Antibody Fv designs against a Streptomyces GntR family regulator

The target was a GntR family transcriptional regulator from Streptomyces, possibly a single domain of it. The site covered one helix, the loop after it, the N-terminal tail and parts of neighbouring helices.

Target sequence: MPDRDLPPYRRIADDLRAAIATAKLAPGEKLKSENELKDLYGTTRVTVRKALALLKADGLLISEQGRGVFVRQ

Starting Fv: VH: EVQLQQSGAELVKPGASVKISCKASGYTDTDVSINWVKQSRGKSLEWIGYINPGKGYTNYNQRFKGKATLTVDKSSSTAYIQLNSLTSEDSAVYYCARVYYDYGILEEYWGQGTSVTVSS VL: DIVMTQTTSSLSASLGDRVTISCRASQDIYYLLNWYQQKPDGTVKLLLYYASDLQSGVPSRFSGSGSGTDYSLTISNLEPEDIATYYCQQYRSLTRTFGGGTKLEIK

A model of the two together, with the target as the first chain:
Amino acid sequence: MPDRDLPPYRRIADDLRAAIATAKLAPGEKLKSENELKDLYGTTRVTVRKALALLKADGLLISEQGRGVFVRQ
Amino acid sequence: EVQLQQSGAELVKPGASVKISCKASGYTDTDVSINWVKQSRGKSLEWIGYINPGKGYTNYNQRFKGKATLTVDKSSSTAYIQLNSLTSEDSAVYYCARVYYDYGILEEYWGQGTSVTVSS
Amino acid sequence: DIVMTQTTSSLSASLGDRVTISCRASQDIYYLLNWYQQKPDGTVKLLLYYASDLQSGVPSRFSGSGSGTDYSLTISNLEPEDIATYYCQQYRSLTRTFGGGTKLEIK
């Protein structure tokens, strides 16, 4: 079965993990804003926040207050 | 289909350095990484690192820090790996691979490999 | 580093058979796993990424499955061109690691 039965926030998190792992998103790079990601993935800000929270918990992203969300160095 | 062409086999003495080239052909490259992989005779593949030419950064497997240096010449679409202070344990086939990722779609194509033999 | 284990180092099968090659990760890799084919002449090709997605041009007789730490490559209806060594590789971490490989022989 080619499709995974995953909630939308997990699919977004997996896509961002792949983007980091393949160097499409570089260490230290600033991610698009929550609103930009919402529009890019065709979803809600809540769903984007859940995906980003998962990646922060895994140590792949870091929030810097007033500056945005970044790929951890 | 994208083809990567690597430079020819190298026979070198211990302590020397070698530089292997990897030239892409085919698709226009905008935002990809060039990965390097080592395979010693009869053994598995070992990831050395990658370089992202568009963003100008590298990421190395810790085991290869100090051994390998990855560079790219964007004008010729050619990536390089330089291997320093060669020993017999560096004898292997070295592959380059071009990796492109775009929103759930991954494209990856490998060069033909370059044999490096280090002999005293 | 995430350790990738392919317990079976060598397999023999007949043309037309269905074979399954296993791969286990030392920790959860979230489907971020590639399968590679290395022909006897050394040529390496990506077959599958994200555990089960086919790269363009790869025959549909190749399929992938698994989750968490346990993943498999299945080759149905074996053909002579499938003589190769098959490697899994995780890309969940920034340091990519490969399994030890499984050599497939046609008897």
């Amino acid at each position: 079965m080619p499709d995974r039965d995953l909630p939308p926030y997990r699919r977004i998190a997996d896509d961002l993990r792949a983007a980091i792992a393949t160097a499409k998103l570089a260490p230290g790079e600033k991610l698009k804003s929550e609103n930009e990601l919402k529009d890019l993935y065709g979803t809600t800000r809540v769903t984007v926040r859940k995906a980003l929270a998962l990646l922060k918990a895994d140590g792949l992203l870091i929030s810097e207050q007033g500056r945005g969300v970044f790929v951890r160095q | 289909e994208v083809q990567l062409q690597q430079s020819g086999a190298e026979l070198v003495k211990p302590g020397a350095s070698v530089k292997i080239s990897c030239k892409a052909s085919g698709y226009t490259d905008t935002d990809v990484s060039i990965n390097w992989v080592k395979q010693s005779r009869g053994k598995s593949l070992e990831w050395i690192g990658y370089i992202n030419p568009g963003k100008g950064y590298t990421n190395y497997n810790q085991r290869f820090k100090g051994k390998a240096t990855l560079t790219v010449d964007k004008s010729s679409s050619t990536a390089y790996i330089q291997l320093n202070s060669l020993t017999s344990e560096d004898s292997a086939v070295y592959y380059c691979a071009r990796v492109y990722y775009d929103y759930g779609i991954l494209e990856e194509y490998w060069g033909q490999g370059t044999s490096v033999t280090v002999s005293s | 580093d995430i350790v990738m284990t392919q317990t079976t180092s060598s397999l023999s099968a007949s043309l037309g058979d269905r074979v399954t090659i296993s791969c286990r990760a030392s920790q959860d890799i979230y489907y971020l796993l590639n399968w590679y084919q290395q022909k006897p002449d050394g040529t390496v090709k990506l077959l599958l990424y994200y555990a089960s997605d086919l790269q363009s041009g790869v025959p549909s007789r190749f399929s992938g499955s698994g989750s968490g730490t346990d993943y498999s490559l299945t080759i149905s209806n074996l053909e002579p061109e499938d003589i190769a060594t098959y490697y899994c590789q995780q890309y969940r971490s920034l340091t990519r690691t490969f399994g030890g490989g499984t050599k497939l022989e046609i008897k």

All structures and substitution effects were predicted by computation, and none was measured. Antibody residues carry H: or L: for the heavy or light chain and are numbered sequentially along each. Target residues have no prefix. The starting Fv served as the first lead.

H:Y57R replaced a CDR-H2 tyrosine that lay against A26 and P27 and hydrogen-bonded to the A23 backbone. The modelled interface was essentially unchanged, and the starting Fv stayed. Arginine kept the A26 contact and bonded to the P27 backbone, perhaps trading one hydrogen bond for another.

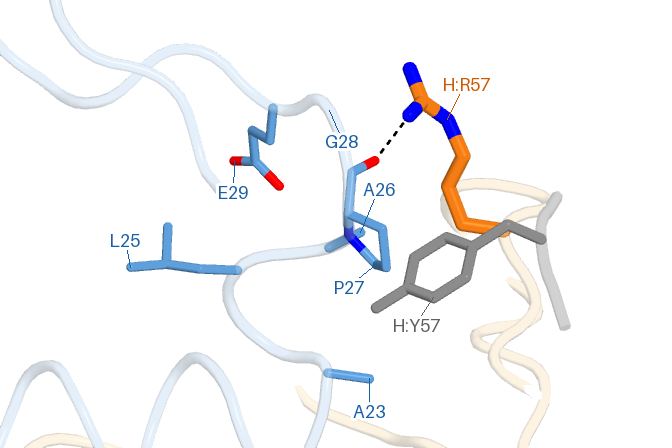
H:Y57R beside A23, A26 and P27, with the old side chain gray, the new one orange and target residues blue. In every panel, a dashed line is a polar contact in that particular model; the text follows the consensus of the predictions, so the two can differ.

In CDR-L1, L:Y30S removed a ring that rested on R17. This was predicted to strengthen binding, and the design became the current lead. Serine hydrogen-bonded to D14, while L:R92 now packed against R17. A small hydroxyl side chain probably suited the nearby carboxylate and left more room around R17.

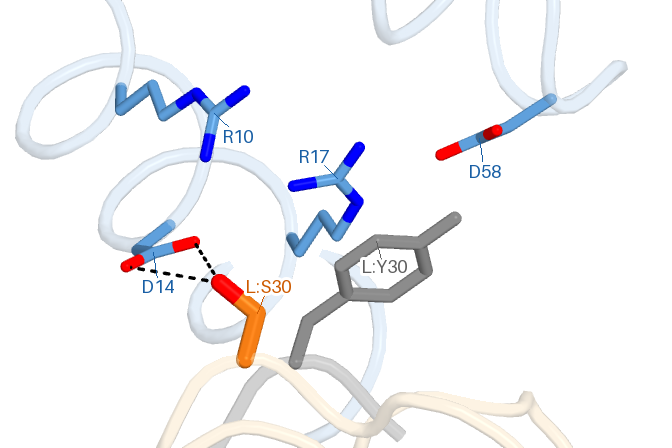
L:Y30S with R10, D14, R17 and D58.

L:L94I altered a CDR-L3 leucine that only grazed I20. Predicted binding held level, so leucine was retained. Isoleucine reached both I20 and L60, but the extra nonpolar contact brought no evident benefit.

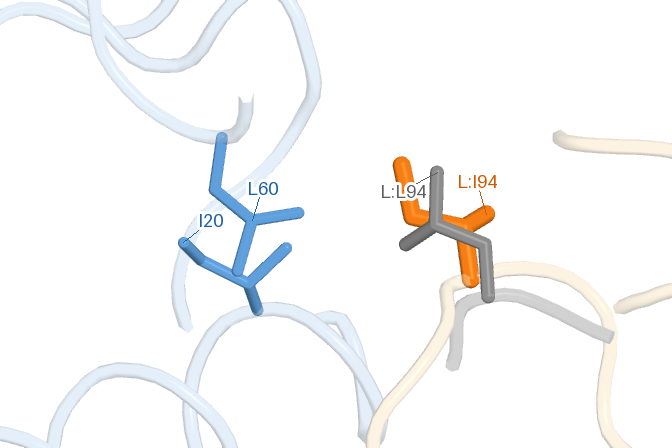
L:L94I near I20 and L60.

Also in CDR-L3, L:Y91L replaced a tyrosine covering A18 and A21. The modelled interface deteriorated, and the substitution was dropped. Leucine touched only A21, and contacts of H:D31 with K24, L:S30 with D14 and L:Y31 with R4 disappeared. A flat ring may cover these small helical side chains better than a branched chain does.

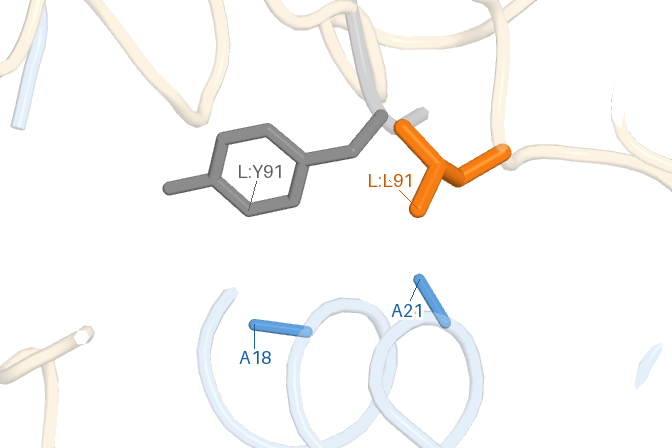
L:Y91L opposite A18 and A21.

The next design combined H:Y50I in CDR-H2, where tyrosine touched A23, with L:L32H in CDR-L1, where leucine touched R17. The modelled interface improved, and both entered the current lead. Isoleucine contacted T22 as well as A23. Histidine lay against D14 and R17 and hydrogen-bonded to the D14 backbone, while H:Y101 gained a bond to the D15 backbone. Better packing or added polar contacts could have helped, but neither substitution was tested alone.

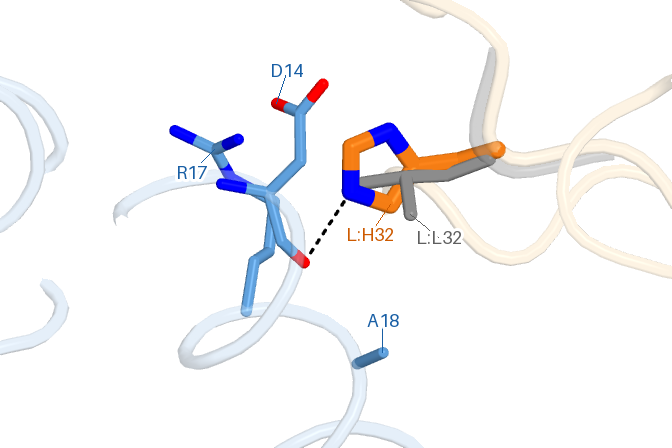
L:L32H alongside D14, R17 and A18.

H:Y57L was paired with H:D102W in CDR-H3. The tyrosine had spanned A23, A26 and P27, whereas the aspartate had scarcely reached K24. The pair was predicted to weaken binding greatly and was discarded. Leucine lost P27, tryptophan met L40, and both H:S33 and H:V99 lost contact with T22. The bulky indole may have displaced the heavy-chain loops, although the two effects could not be separated.

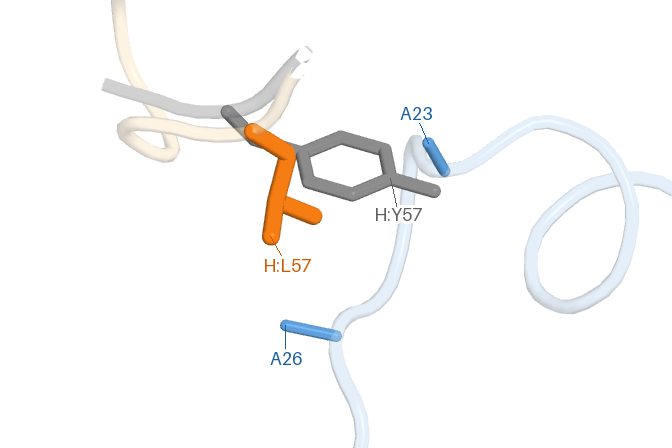
H:Y57L near A23 and A26, with the old binder overlaid on the new pose.

H:D31S changed a CDR-H1 aspartate that formed a salt bridge with K24. It made little difference to predicted binding and was not kept. Serine hydrogen-bonded to the same lysine, suggesting that a neutral polar partner sufficed.

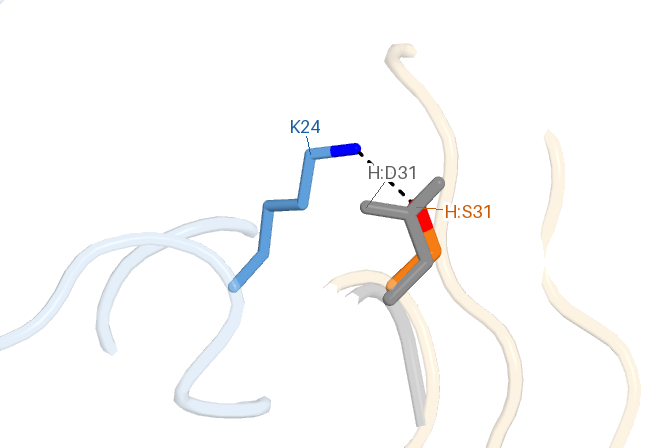
H:D31S next to K24.

H:Y57K, again at the tyrosine over A23, A26 and P27, came with L:Y50F in CDR-L2, where tyrosine packed against and hydrogen-bonded to both R4 and D14. The modelled interface deteriorated sharply, leaving the current lead in place. Lysine contacted only A26, and phenylalanine only A18. Removing the hydroxyl that probably held D14 may have loosened the light chain, but the lost heavy-chain packing could also have contributed.

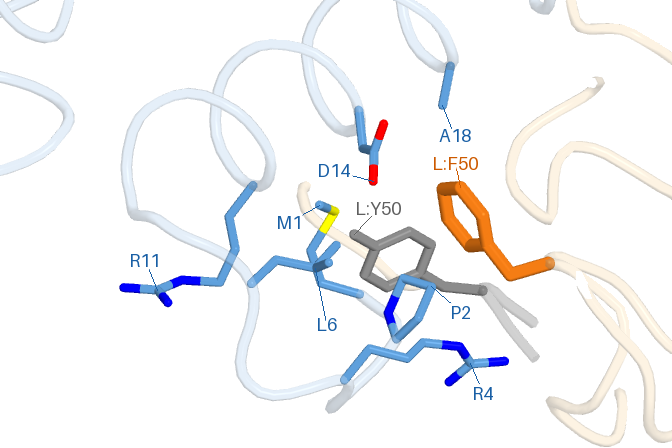
L:Y50F amid R4, L6, R11, D14 and A18.

H:N52L and H:Y101F were made together. The CDR-H2 asparagine had bonded to the A23 backbone. The CDR-H3 tyrosine had bonded to the side chain and backbone of D15 while lying across D15, A18, A19, T22 and K24. Much weaker binding was predicted, and neither was adopted. Leucine simply touched A23, and phenylalanine kept most of the packing but lost T22 and both D15 bonds. Stripping out polar partners was a plausible cause, with each substitution's share unknown.

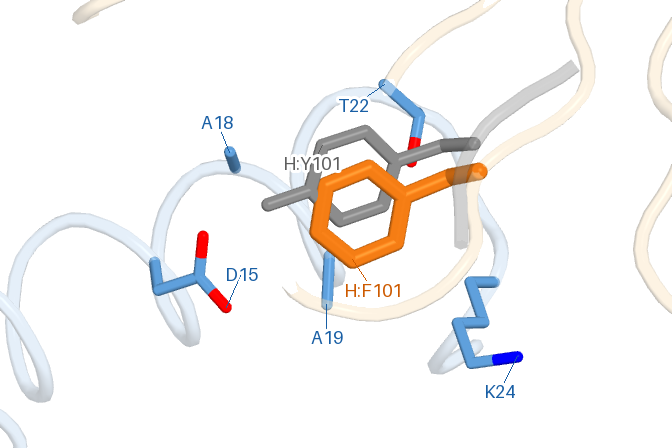
H:Y101F with D15, A18, A19, T22 and K24.

L:Y91W enlarged the ring over A18 and A21. The modelled interface deteriorated severely, so tyrosine stayed. Tryptophan retained only A18, and the heavy chain lost contacts with A23, K24 and A26. Since leucine and tryptophan each reached just one alanine, this position appeared to depend on tyrosine's particular fit.

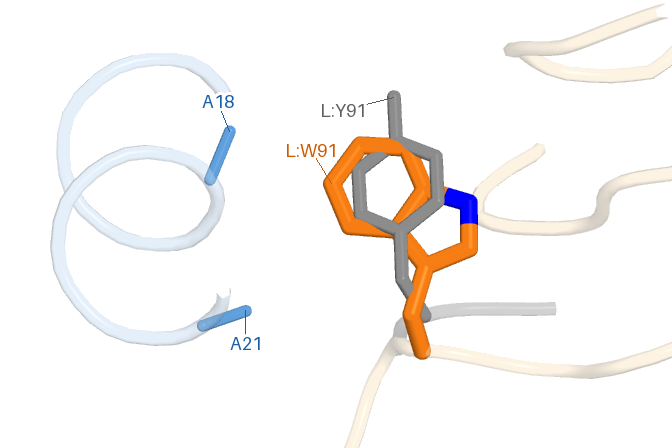
L:Y91W facing A18 and A21.

L:R92Y replaced a CDR-L3 arginine that formed a salt bridge with D58 but also pressed against the positively charged R17. Binding was predicted to strengthen, making this the current lead. Tyrosine packed against R17 and hydrogen-bonded to it through both side chain and backbone, and L:S30 gained a bond to R10. Relief of charge repulsion, together with these bonds, probably outweighed the lost salt bridge.

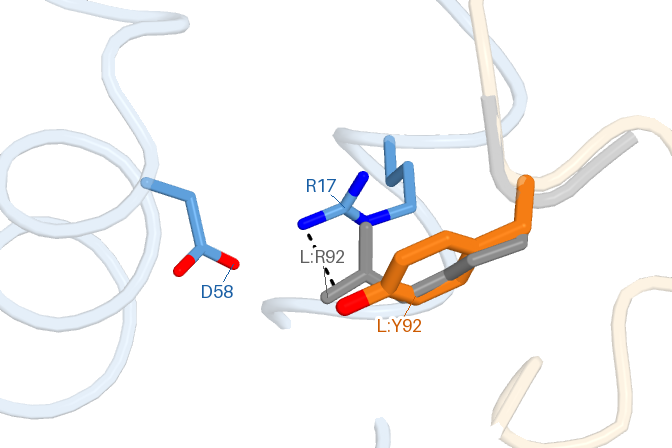
L:R92Y beside R17 and D58.

H:D29F changed a CDR-H1 residue with no consistent target contact. The modelled interface fared about the same, and the substitution was left out. Phenylalanine likewise found no lasting partner, and the H:D31 salt bridge to K24 vanished at no apparent cost.

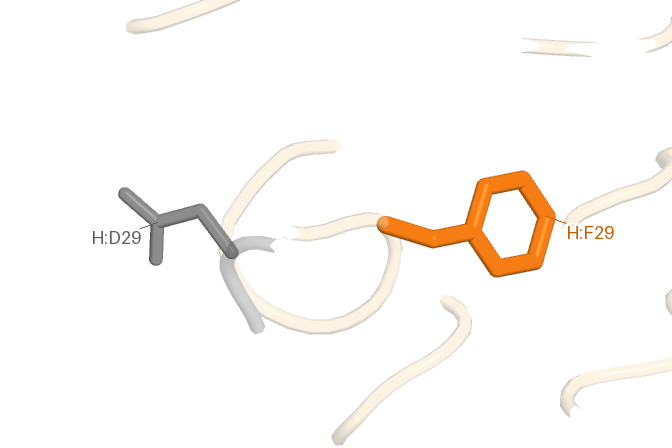
H:D29F, with the old binder overlaid on the new pose and no target residue near enough to draw.

H:N52H exchanged the asparagine bonded to the A23 backbone. Predicted binding hardly moved, and the current lead stood. Histidine rested against A23 without that bond, which suggested it was dispensable and pointed tentatively to H:Y101F in the earlier pair.

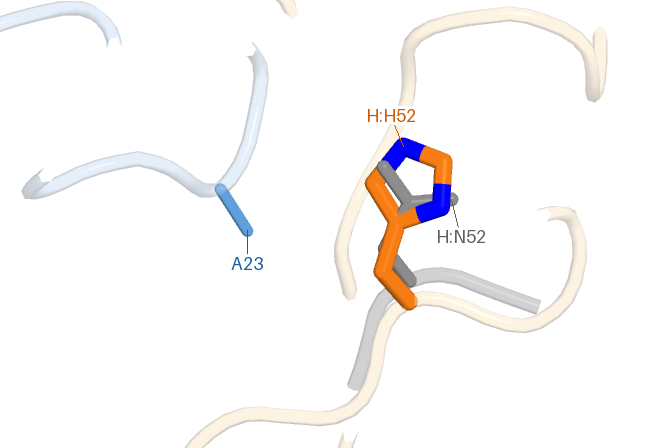
H:N52H next to A23.

H:Y101R, at the tyrosine bonded to D15 and spread over A18, A19 and T22, was combined with L:Y31P in CDR-L1, where tyrosine touched R4 and L6. A large deterioration of the modelled interface followed, and both were rejected. Arginine formed a salt bridge with D15 but lacked the bond to its backbone, and proline contacted D14 instead of the tail. Losing either ring, or reshaping the loop with proline, could have been responsible.

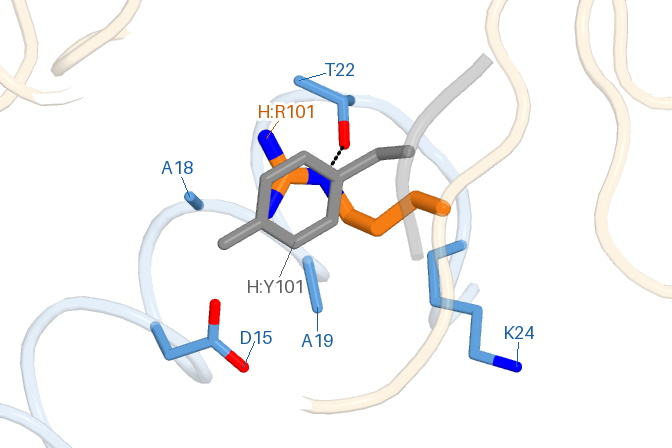
H:Y101R among D15, A18, A19, T22 and K24.

L:Y92W replaced the tyrosine that packed against and bonded to R17. With predicted binding about equal, tyrosine was kept. Tryptophan preserved the packing and backbone bond but not the side-chain bond, implying that an uncharged ring mattered more than the hydroxyl.

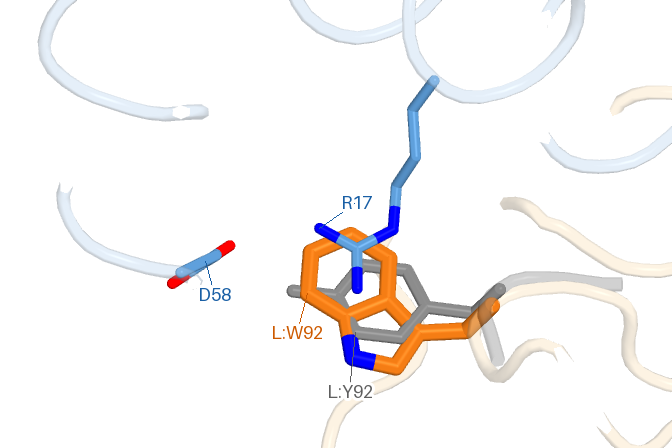
L:Y92W with R17 and D58.

In CDR-H3, H:D102E lengthened the acid paired with K24, and H:Y103F removed the hydroxyl from a ring touching L40. The modelled interface neither improved nor deteriorated appreciably, and the pair was not carried forward. Glutamate maintained the salt bridge and phenylalanine contacted L40 and Y41, so the relevant chemistry seemed conserved, although H:Y101 lost its bond to the D15 backbone.

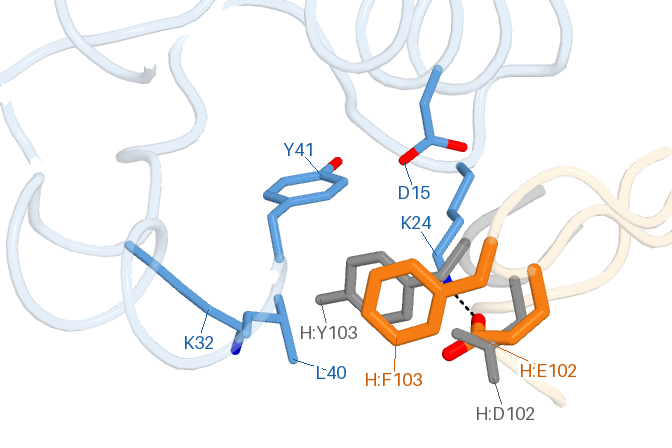
H:D102E and H:Y103F with D15, K24, K32, L40 and Y41.

The best design overall carried H:Y50I, L:Y30S, L:L32H and L:R92Y. Its interface was modelled with confidence and was greatly improved over the start.

Final Fv: VH: EVQLQQSGAELVKPGASVKISCKASGYTDTDVSINWVKQSRGKSLEWIGIINPGKGYTNYNQRFKGKATLTVDKSSSTAYIQLNSLTSEDSAVYYCARVYYDYGILEEYWGQGTSVTVSS VL: DIVMTQTTSSLSASLGDRVTISCRASQDISYHLNWYQQKPDGTVKLLLYYASDLQSGVPSRFSGSGSGTDYSLTISNLEPEDIATYYCQQYYSLTRTFGGGTKLEIK

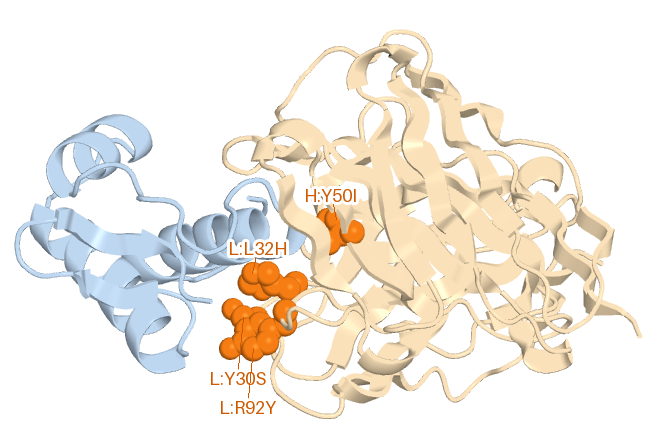
The final complex, with the target pale blue, the binder pale orange and side chains differing from the start as orange spheres.

Overall, the predictions favored tyrosines at H:101 and L:91 over the alanine-rich helix face, with polar groups meeting its charged neighbours: H:Y101 at D15, L:Y50 at D14 and R4, and a small serine at L:30 near R10 and D14. Beside R17 they preferred an uncharged aromatic residue at L:92 to arginine. H:I50 and L:H32 were favored as a pair. There was more latitude at H:29, H:31 and L:94, and room for histidine at H:52 or arginine at H:57.

The predictions argued most directly against leucine or tryptophan at L:91. They also disfavored designs that replaced H:Y101 or L:Y50, or that introduced tryptophan at H:102, proline at L:31, leucine at H:52, or leucine or lysine at H:57, although those cautions all rested on paired substitutions.